The target was a helix-turn-helix transcriptional regulator from Paenibacillus.

Target sequence: MTKPFRTWKDIKAELDYASETKKKAISFAAQLTNTILKRQHSYDISTADLANKAGVNAWEVEELKREDVIPSFDLLIKLAIALDVEFIIK

Starting nanobody, numbered sequentially along its chain: QVQLQESGGGLVQAGGSLRLSCAASGITSNNFAAAWYRQTPGKQRERIAIILSEIAIFYVDSVKGRFTISRDDAKNTMYLQMNSLIPEDTAVYYCNLKSRDVDIKEEFWGRGTQVTVSS

In silico complex, binder last:
Amino acid sequence: MTKPFRTWKDIKAELDYASETKKKAISFAAQLTNTILKRQHSYDISTADLANKAGVNAWEVEELKREDVIPSFDLLIKLAIALDVEFIIK
Amino acid sequence: QVQLQESGGGLVQAGGSLRLSCAASGITSNNFAAAWYRQTPGKQRERIAIILSEIAIFYVDSVKGRFTISRDDAKNTMYLQMNSLIPEDTAVYYCNLKSRDVDIKEEFWGRGTQVTVSS
């Protein structure tokens, strides 16, 4: 059955779903970024050494500090592995 | 009570090798990041190697390729293999354990062992 046009309820549900997905992605990226930066600081590991260990560019590590950009999942995983960050899924 | 006991220091000629050991008691060392520091008189203590896991090991440039940090969890002991020693490596060497949980401020130090490299 094809609707001739979308209802306000349909549009709101799509926006609410997209908003929740985006909110969860941002939250996940922020938590992992925070953990990475905390470990780097706690162990006094230079950005150059961390980037080299993770196989990424140093500028990519510096980008983690930007609040207006969500780091890629690939970057976050590489950095987490380089710092021995453990993942626990409940 | 937690104790870290370094051993293996001493006098060695330039080009020689030493292996430092740090035996931990009163704690399971695999719950901690392990590190070696060194200090010369009048200078700040410098971390030269840290091992977070077998794949997460970091060295300062001055020791890369010459020193190897490792640990044996079964013996609750960590090591620093020092090869191609030069007089600039002369220092007191300290082992250090720091909690892997960065929100827990738990850290332990050994008393240090002297390494002297003669020319």

All structures and binding effects described here are computed predictions rather than measurements.

## Mutant 1: L52→F and S53→T

Two substitutions, L52→F and S53→T, were made in the binder's CDR2, and the predicted outcome was a decline in binding. L52 had rested against the target's Y43 and L83, and S53 against its loop residue D84. The mutant could not be placed reliably on the target. Both new side chains were bulkier, so either may have crowded the site. The starting design was kept.

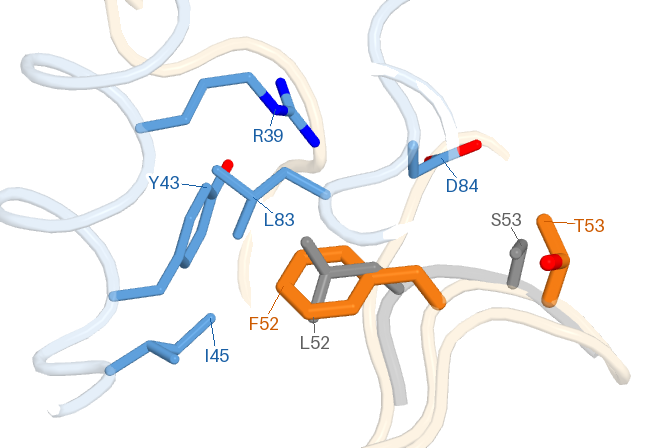
L52→F and S53→T near target R39, Y43, I45, L83 and D84, with old side chains in gray, new ones in orange and target residues in blue. In every panel, a dashed line is a polar contact in that particular model; a bond that most other predictions lack is treated as absent in the text.

## Mutant 2: A33→V and I57→T

With A33→V in CDR1 and I57→T in CDR2, predicted affinity rose above that of the starting design. Valine lay against the target's Y43 as alanine had, offering the ring more nonpolar surface. Threonine preserved the hydrogen bond from the binder's backbone to target K53. Elsewhere, the binder's L52 reached target I45, its I55 backbone bonded to K53, and its R100 bonded to the backbone of D84. A snugger fit at Y43 may have helped, though the substitutions were not tested separately. Both were carried forward.

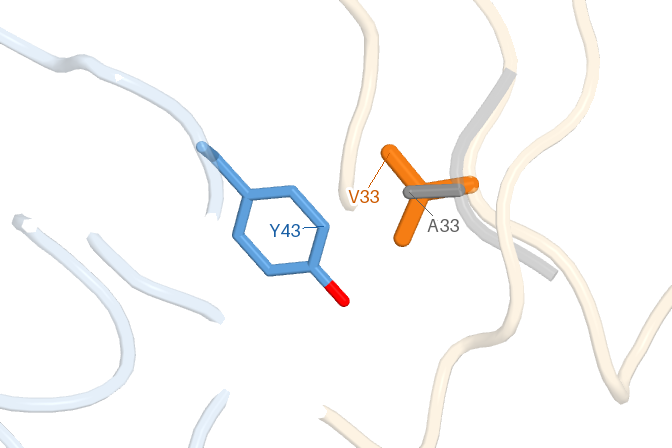
A33→V beside target Y43.

## Mutant 3: I55→M and A56→W

The CDR2 pair I55→M and A56→W was predicted to be strongly unfavorable relative to the best design so far. I55 had touched the target's I81 and bonded through its backbone to K53, while A56 only grazed I81, A82 and D84. No dependable complex emerged. Tryptophan may have been too large for the space, although methionine could have contributed.

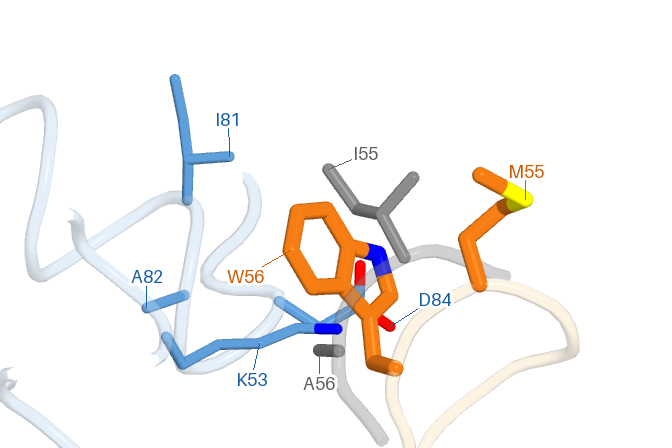
A56→W and I55→M near target K53, I81, A82 and D84.

## Mutant 4: S29→L and V33→A

CDR1 received S29→L and V33→A, and modelled binding weakened. Position 29 had no lasting contact with the target in either form. Alanine still touched target Y43, but the binder lost the contact of L52 with I45 and the hydrogen bonds of S99 to Y43 and R100 to the D84 backbone. This partly undid the gains of mutant 2, consistent with valine seating the binder better, though an indirect effect of L29 remained possible.

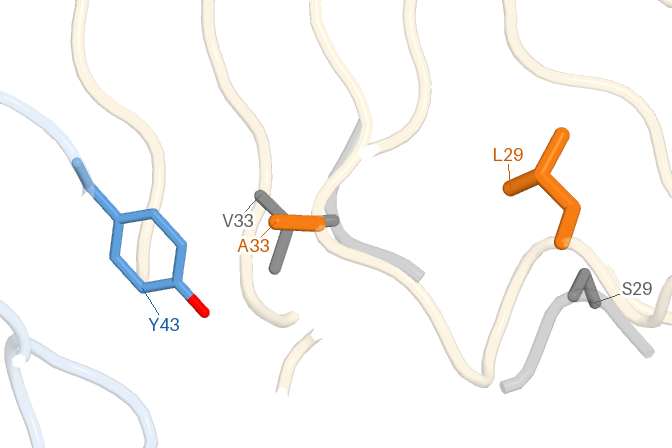
V33→A and S29→L, drawn with target Y43.

## Mutant 5: V102→P

The V102→P mutant's predicted affinity sank below that of the best design so far. At this CDR3 position, valine had lain along the target's helical residues K38, R39, S42 and Y43, whereas proline reached only K38. The binder's R100 also lost its hydrogen bond to the D84 backbone and a salt bridge with target E86. Proline restricts the backbone, and it probably bent this part of the loop out of a useful shape.

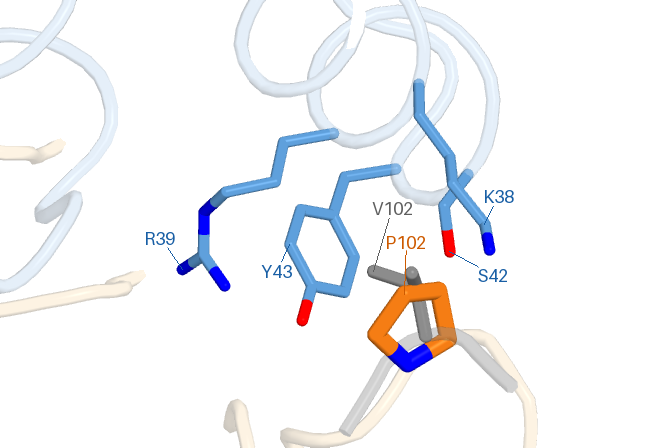
V102→P beside target K38, R39, S42 and Y43.

## Mutant 6: F58→L and K98→L

Combining F58→L in CDR2 with K98→L in CDR3 was computed to be very unfavorable for binding. F58 had covered the target's I45, D49 and K53, while K98 just brushed S42. The mutant's position on the target was uncertain. Leucine lacks the broad, flat face of phenylalanine, a plausible cause, but the loss of the lysine may also have mattered.

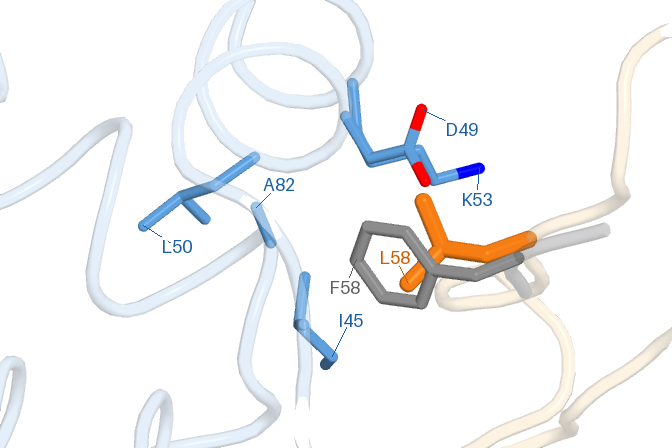
F58→L near target I45, D49, L50, K53 and A82.

## Mutant 7: K98→Y

K98→Y was made alone in CDR3, and the expected result was weaker binding. Lysine's slight contact with the target's S42 gave way to tyrosine leaning on Y43. The contacts did not explain the decline, but they showed that adding an aromatic neighbor for Y43 need not improve a design.

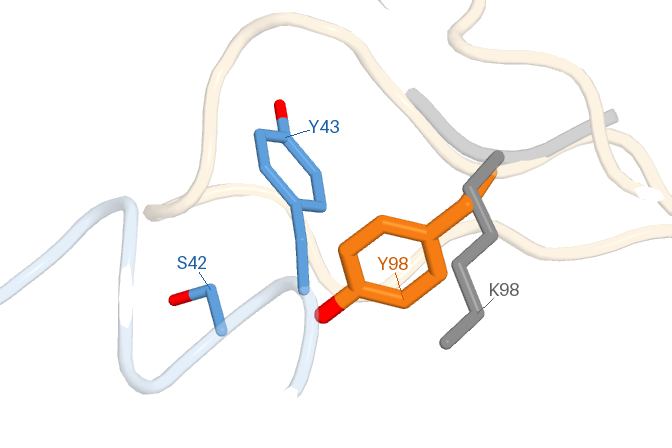
K98→Y beside target S42 and Y43.

## Mutant 8: F58→S and S99→G

With F58→S in CDR2 and S99→G in CDR3, predicted affinity fell far below that of the best design so far. No trustworthy binding arrangement was found. Serine was presumably too small and polar to replace the ring over target I45, D49 and K53. S99 had bonded to target Y43 through its backbone, which glycine could also do, although extra flexibility might have loosened the loop.

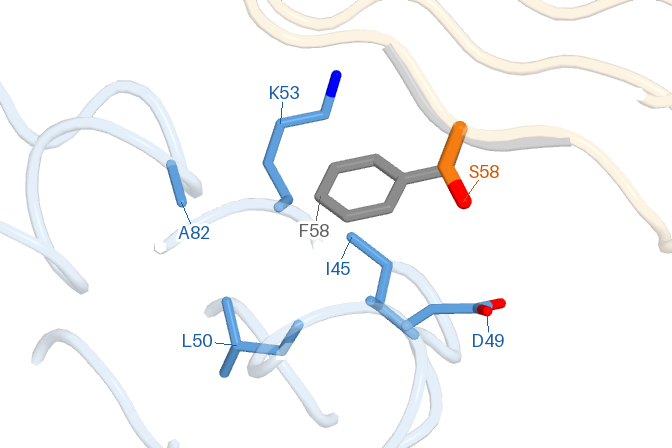
F58→S near target I45, D49, L50, K53 and A82, with the mutant laid onto the earlier design's pose.

## Mutant 9: A56→N

A56→N in CDR2 was predicted to be favorable for binding. Alanine had only skimmed the target's I81, A82 and D84, whereas asparagine hydrogen-bonded to the backbone of A82. That residue lies near the end of a helix, where carbonyl groups are often free to accept a bond from an amide side chain.

The surrounding contacts shifted too. In the binder's framework, Y37 gained a hydrogen bond to target D44, and R47 settled against the same residue. The binder's L52 exchanged I45 for D84, while S53 left D84 and I55 lost its bond to K53. The gain probably reflected both the new polar contact and this reseating. N56 was carried forward.

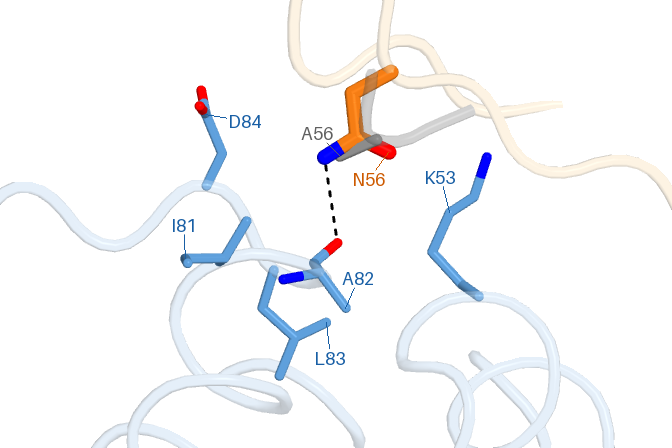
A56→N near target K53, I81, A82, L83 and D84.

## Mutant 10: L52→R and Y59→F

The substitutions L52→R and Y59→F were introduced, and computed binding declined sharply. In CDR2, L52 had nestled against the target's Y43, L83 and D84, while Y59 made only glancing contact with D49. The complex could not be modelled with confidence. Even with acidic D84 nearby, a long, charged arginine likely suited the nonpolar surface of Y43 and L83 poorly, though Y59→F could have shared the blame.

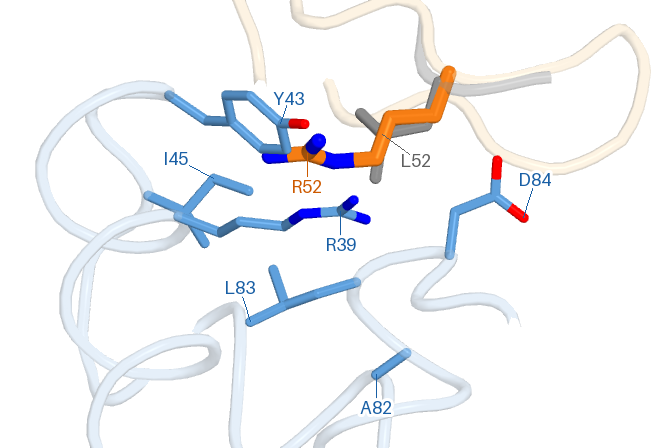
L52→R near target R39, Y43, I45, A82, L83 and D84, with the mutant superimposed on the earlier design's pose.

## Mutant 11: L52→I

The L52→I mutant's expected affinity dropped well below that of the best design so far. Isoleucine touched the same target residues, Y43, L83 and D84, but its neighbors rearranged. The binder's N56 moved its hydrogen bond from the backbone of target A82 to that of I81, and Y37 lost its bond to D44. Neither a restored bond from binder I55 to target K53 nor the separation of the like charges on binder D61 and target D49 compensated. Isoleucine branches closer to the backbone than leucine, so the site appeared to demand a particular shape as well as hydrophobicity.

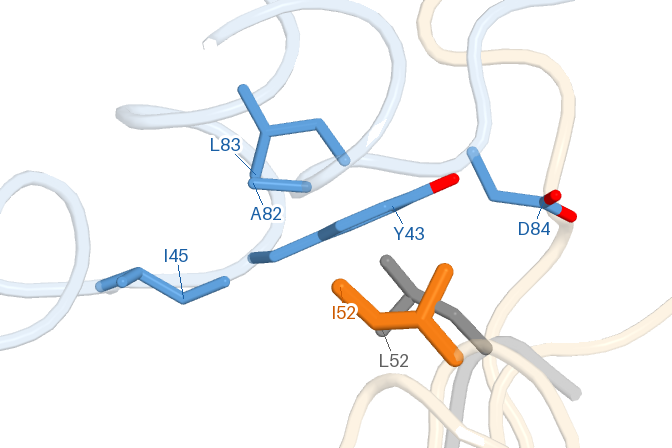
L52→I among target Y43, I45, A82, L83 and D84.

## Mutant 12: F58→V and S99→Q

Together, F58→V and S99→Q were modelled as unfavorable for binding. Valine kept contact with the target's I45 and D49 but no longer reached K53, which bonded to the binder's N56 instead. Glutamine, like serine, scarcely met target Y43, and the binder's R47 lost its bond to the Y43 backbone. The decline again suggested a need for a large side chain at 58, although that position was never changed alone.

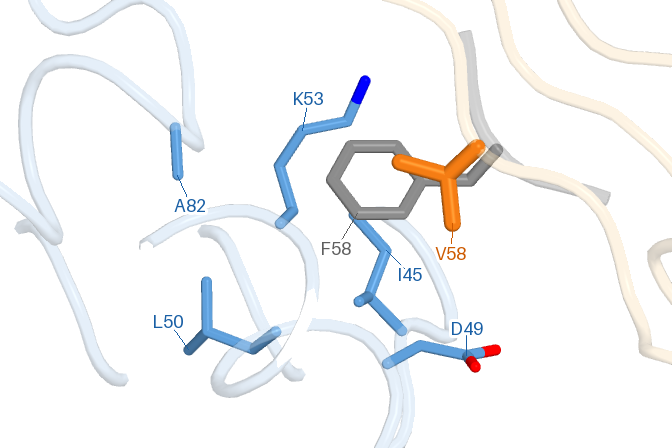
F58→V near target I45, D49, L50, K53 and A82.

## Mutant 13: L52→I and D103→L

L52→I was paired with D103→L in CDR3, and the prediction was a large loss of binding. Isoleucine touched target Y43 and L83 but not D84, and the bonds from binder N56 to A82 and Y37 to D44 vanished as in mutant 11. D103 had formed a salt bridge with target K38, while the uncharged leucine found no stable partner. Because L52→I alone had already fared much worse, the value of that bridge could not be judged.

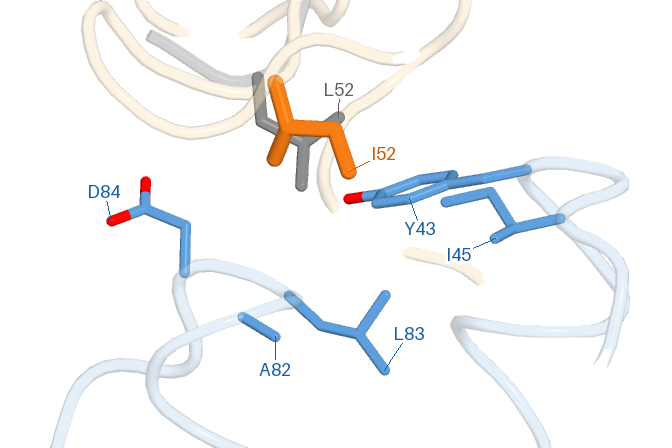
L52→I near target Y43, I45, A82, L83 and D84.

## Mutant 14: V33→W and K98→L

For V33→W with K98→L, computed affinity lay far below that of the best design so far. V33 had abutted target Y43, and K98 by this stage rested on S42 and Y43 and bonded to the S42 backbone. The mutant had no convincing placement. Tryptophan may have overfilled the space beside Y43, and leucine's side chain could not donate lysine's hydrogen bond.

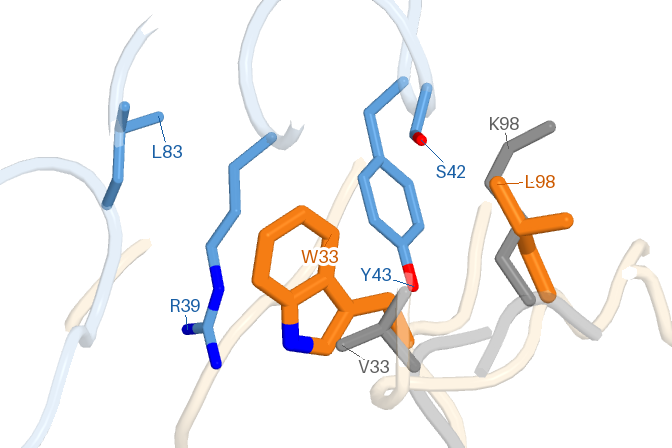
K98→L and V33→W near target R39, S42, Y43 and L83.

## Mutant 15: V33→A and N56→S

V33→A with N56→S was predicted to be highly unfavorable. Alanine still met target Y43, and serine still bonded to the backbone of A82. However, the binder's Y37 and R47 lost contacts with target D44, and L52 left D84, while S53 gained D84 and V102 gained S42. The two smaller side chains may have let the binder shift. A hydrogen bond to A82 was evidently not sufficient by itself.

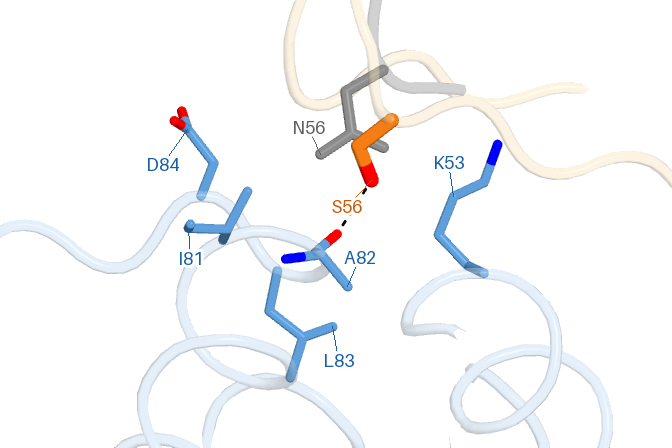
N56→S near target K53, I81, A82, L83 and D84.

## Mutant 16: L52→P and V102→I

The binder was given L52→P and V102→I, and its predicted binding declined steeply. L52 had contacted target Y43, L83 and D84, and V102 had lain against K38 and R39. The mutant adopted no reliable position. Proline probably lacked leucine's reach and may have distorted CDR2, while the effect of the milder substitution at 102 could not be separated.

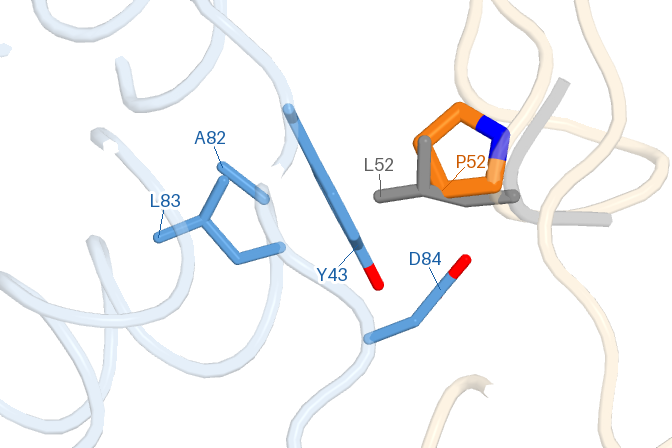
L52→P near target Y43, A82, L83 and D84.

## Mutant 17: F32→Y and S99→P

With F32→Y in CDR1 and S99→P in CDR3, predicted affinity climbed above that of the best design so far. Neither aromatic residue at 32 held a persistent target contact, and proline, like serine, only grazed target Y43. The contacts therefore did not explain the gain. Proline may have steadied CDR3, or tyrosine may have supported CDR1. Both substitutions were kept.

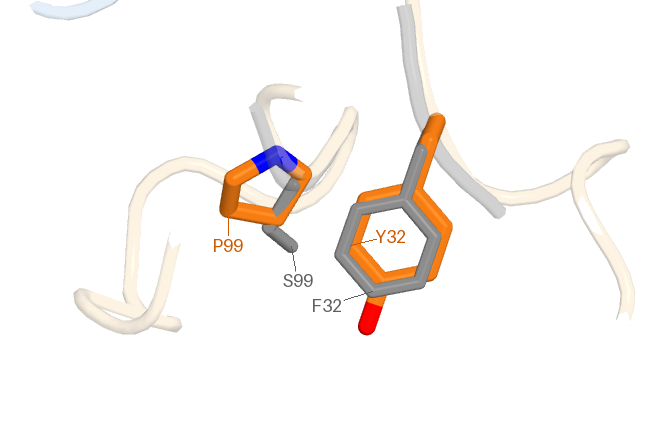
S99→P and F32→Y, with no target residue close enough to be drawn.

## The resulting design

Mutant 17 was the best design overall, carrying F32→Y, A33→V, A56→N, I57→T and S99→P. Its interface was modelled with confidence, and it was predicted to bind far better than the starting nanobody.

Final sequence: QVQLQESGGGLVQAGGSLRLSCAASGITSNNYVAAWYRQTPGKQRERIAIILSEINTFYVDSVKGRFTISRDDAKNTMYLQMNSLIPEDTAVYYCNLKPRDVDIKEEFWGRGTQVTVSS

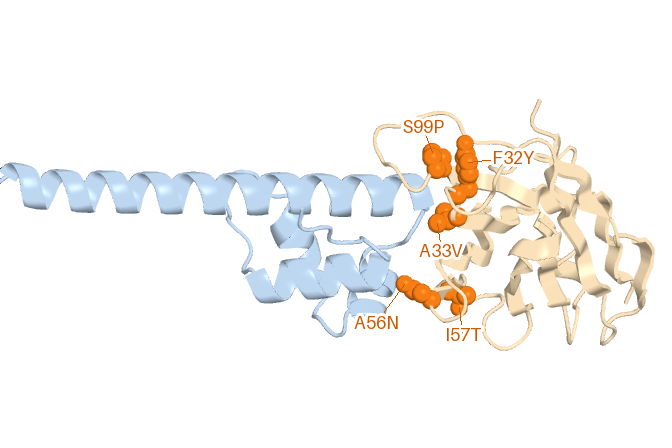
The final complex, with the target in pale blue, the binder in pale orange and side chains that differ from the start as orange spheres.

The predictions favored a close nonpolar fit around the target's Y43, supplied by the binder's V33, I50 and L52. Leucine at 52, which also reached target L83 and D84, was preferred over even its isomer. The target's I45, D49 and K53 appeared to want a broad aromatic side chain at binder position 58, and the backbone of A82 suited asparagine at 56.

Polar contacts surrounded this core. Binder Y37 and R47 held target D44, K98 bonded to the S42 backbone, and T57 bonded through its backbone to K53. Salt bridges joined binder K64, R100 and D103 to target D49, D84 and K38, respectively, although their individual worth was not established.

The predictions argued against proline at binder position 102, where valine lay on target K38 and R39, and against tyrosine at 98. Mutants with tryptophan at 33 or 56, alanine restored at 33, smaller residues at 58 or leucine at 98 also fared worse, always in company with another substitution. Overall, the models favored keeping L52, F58 and K98 and making modest changes around them.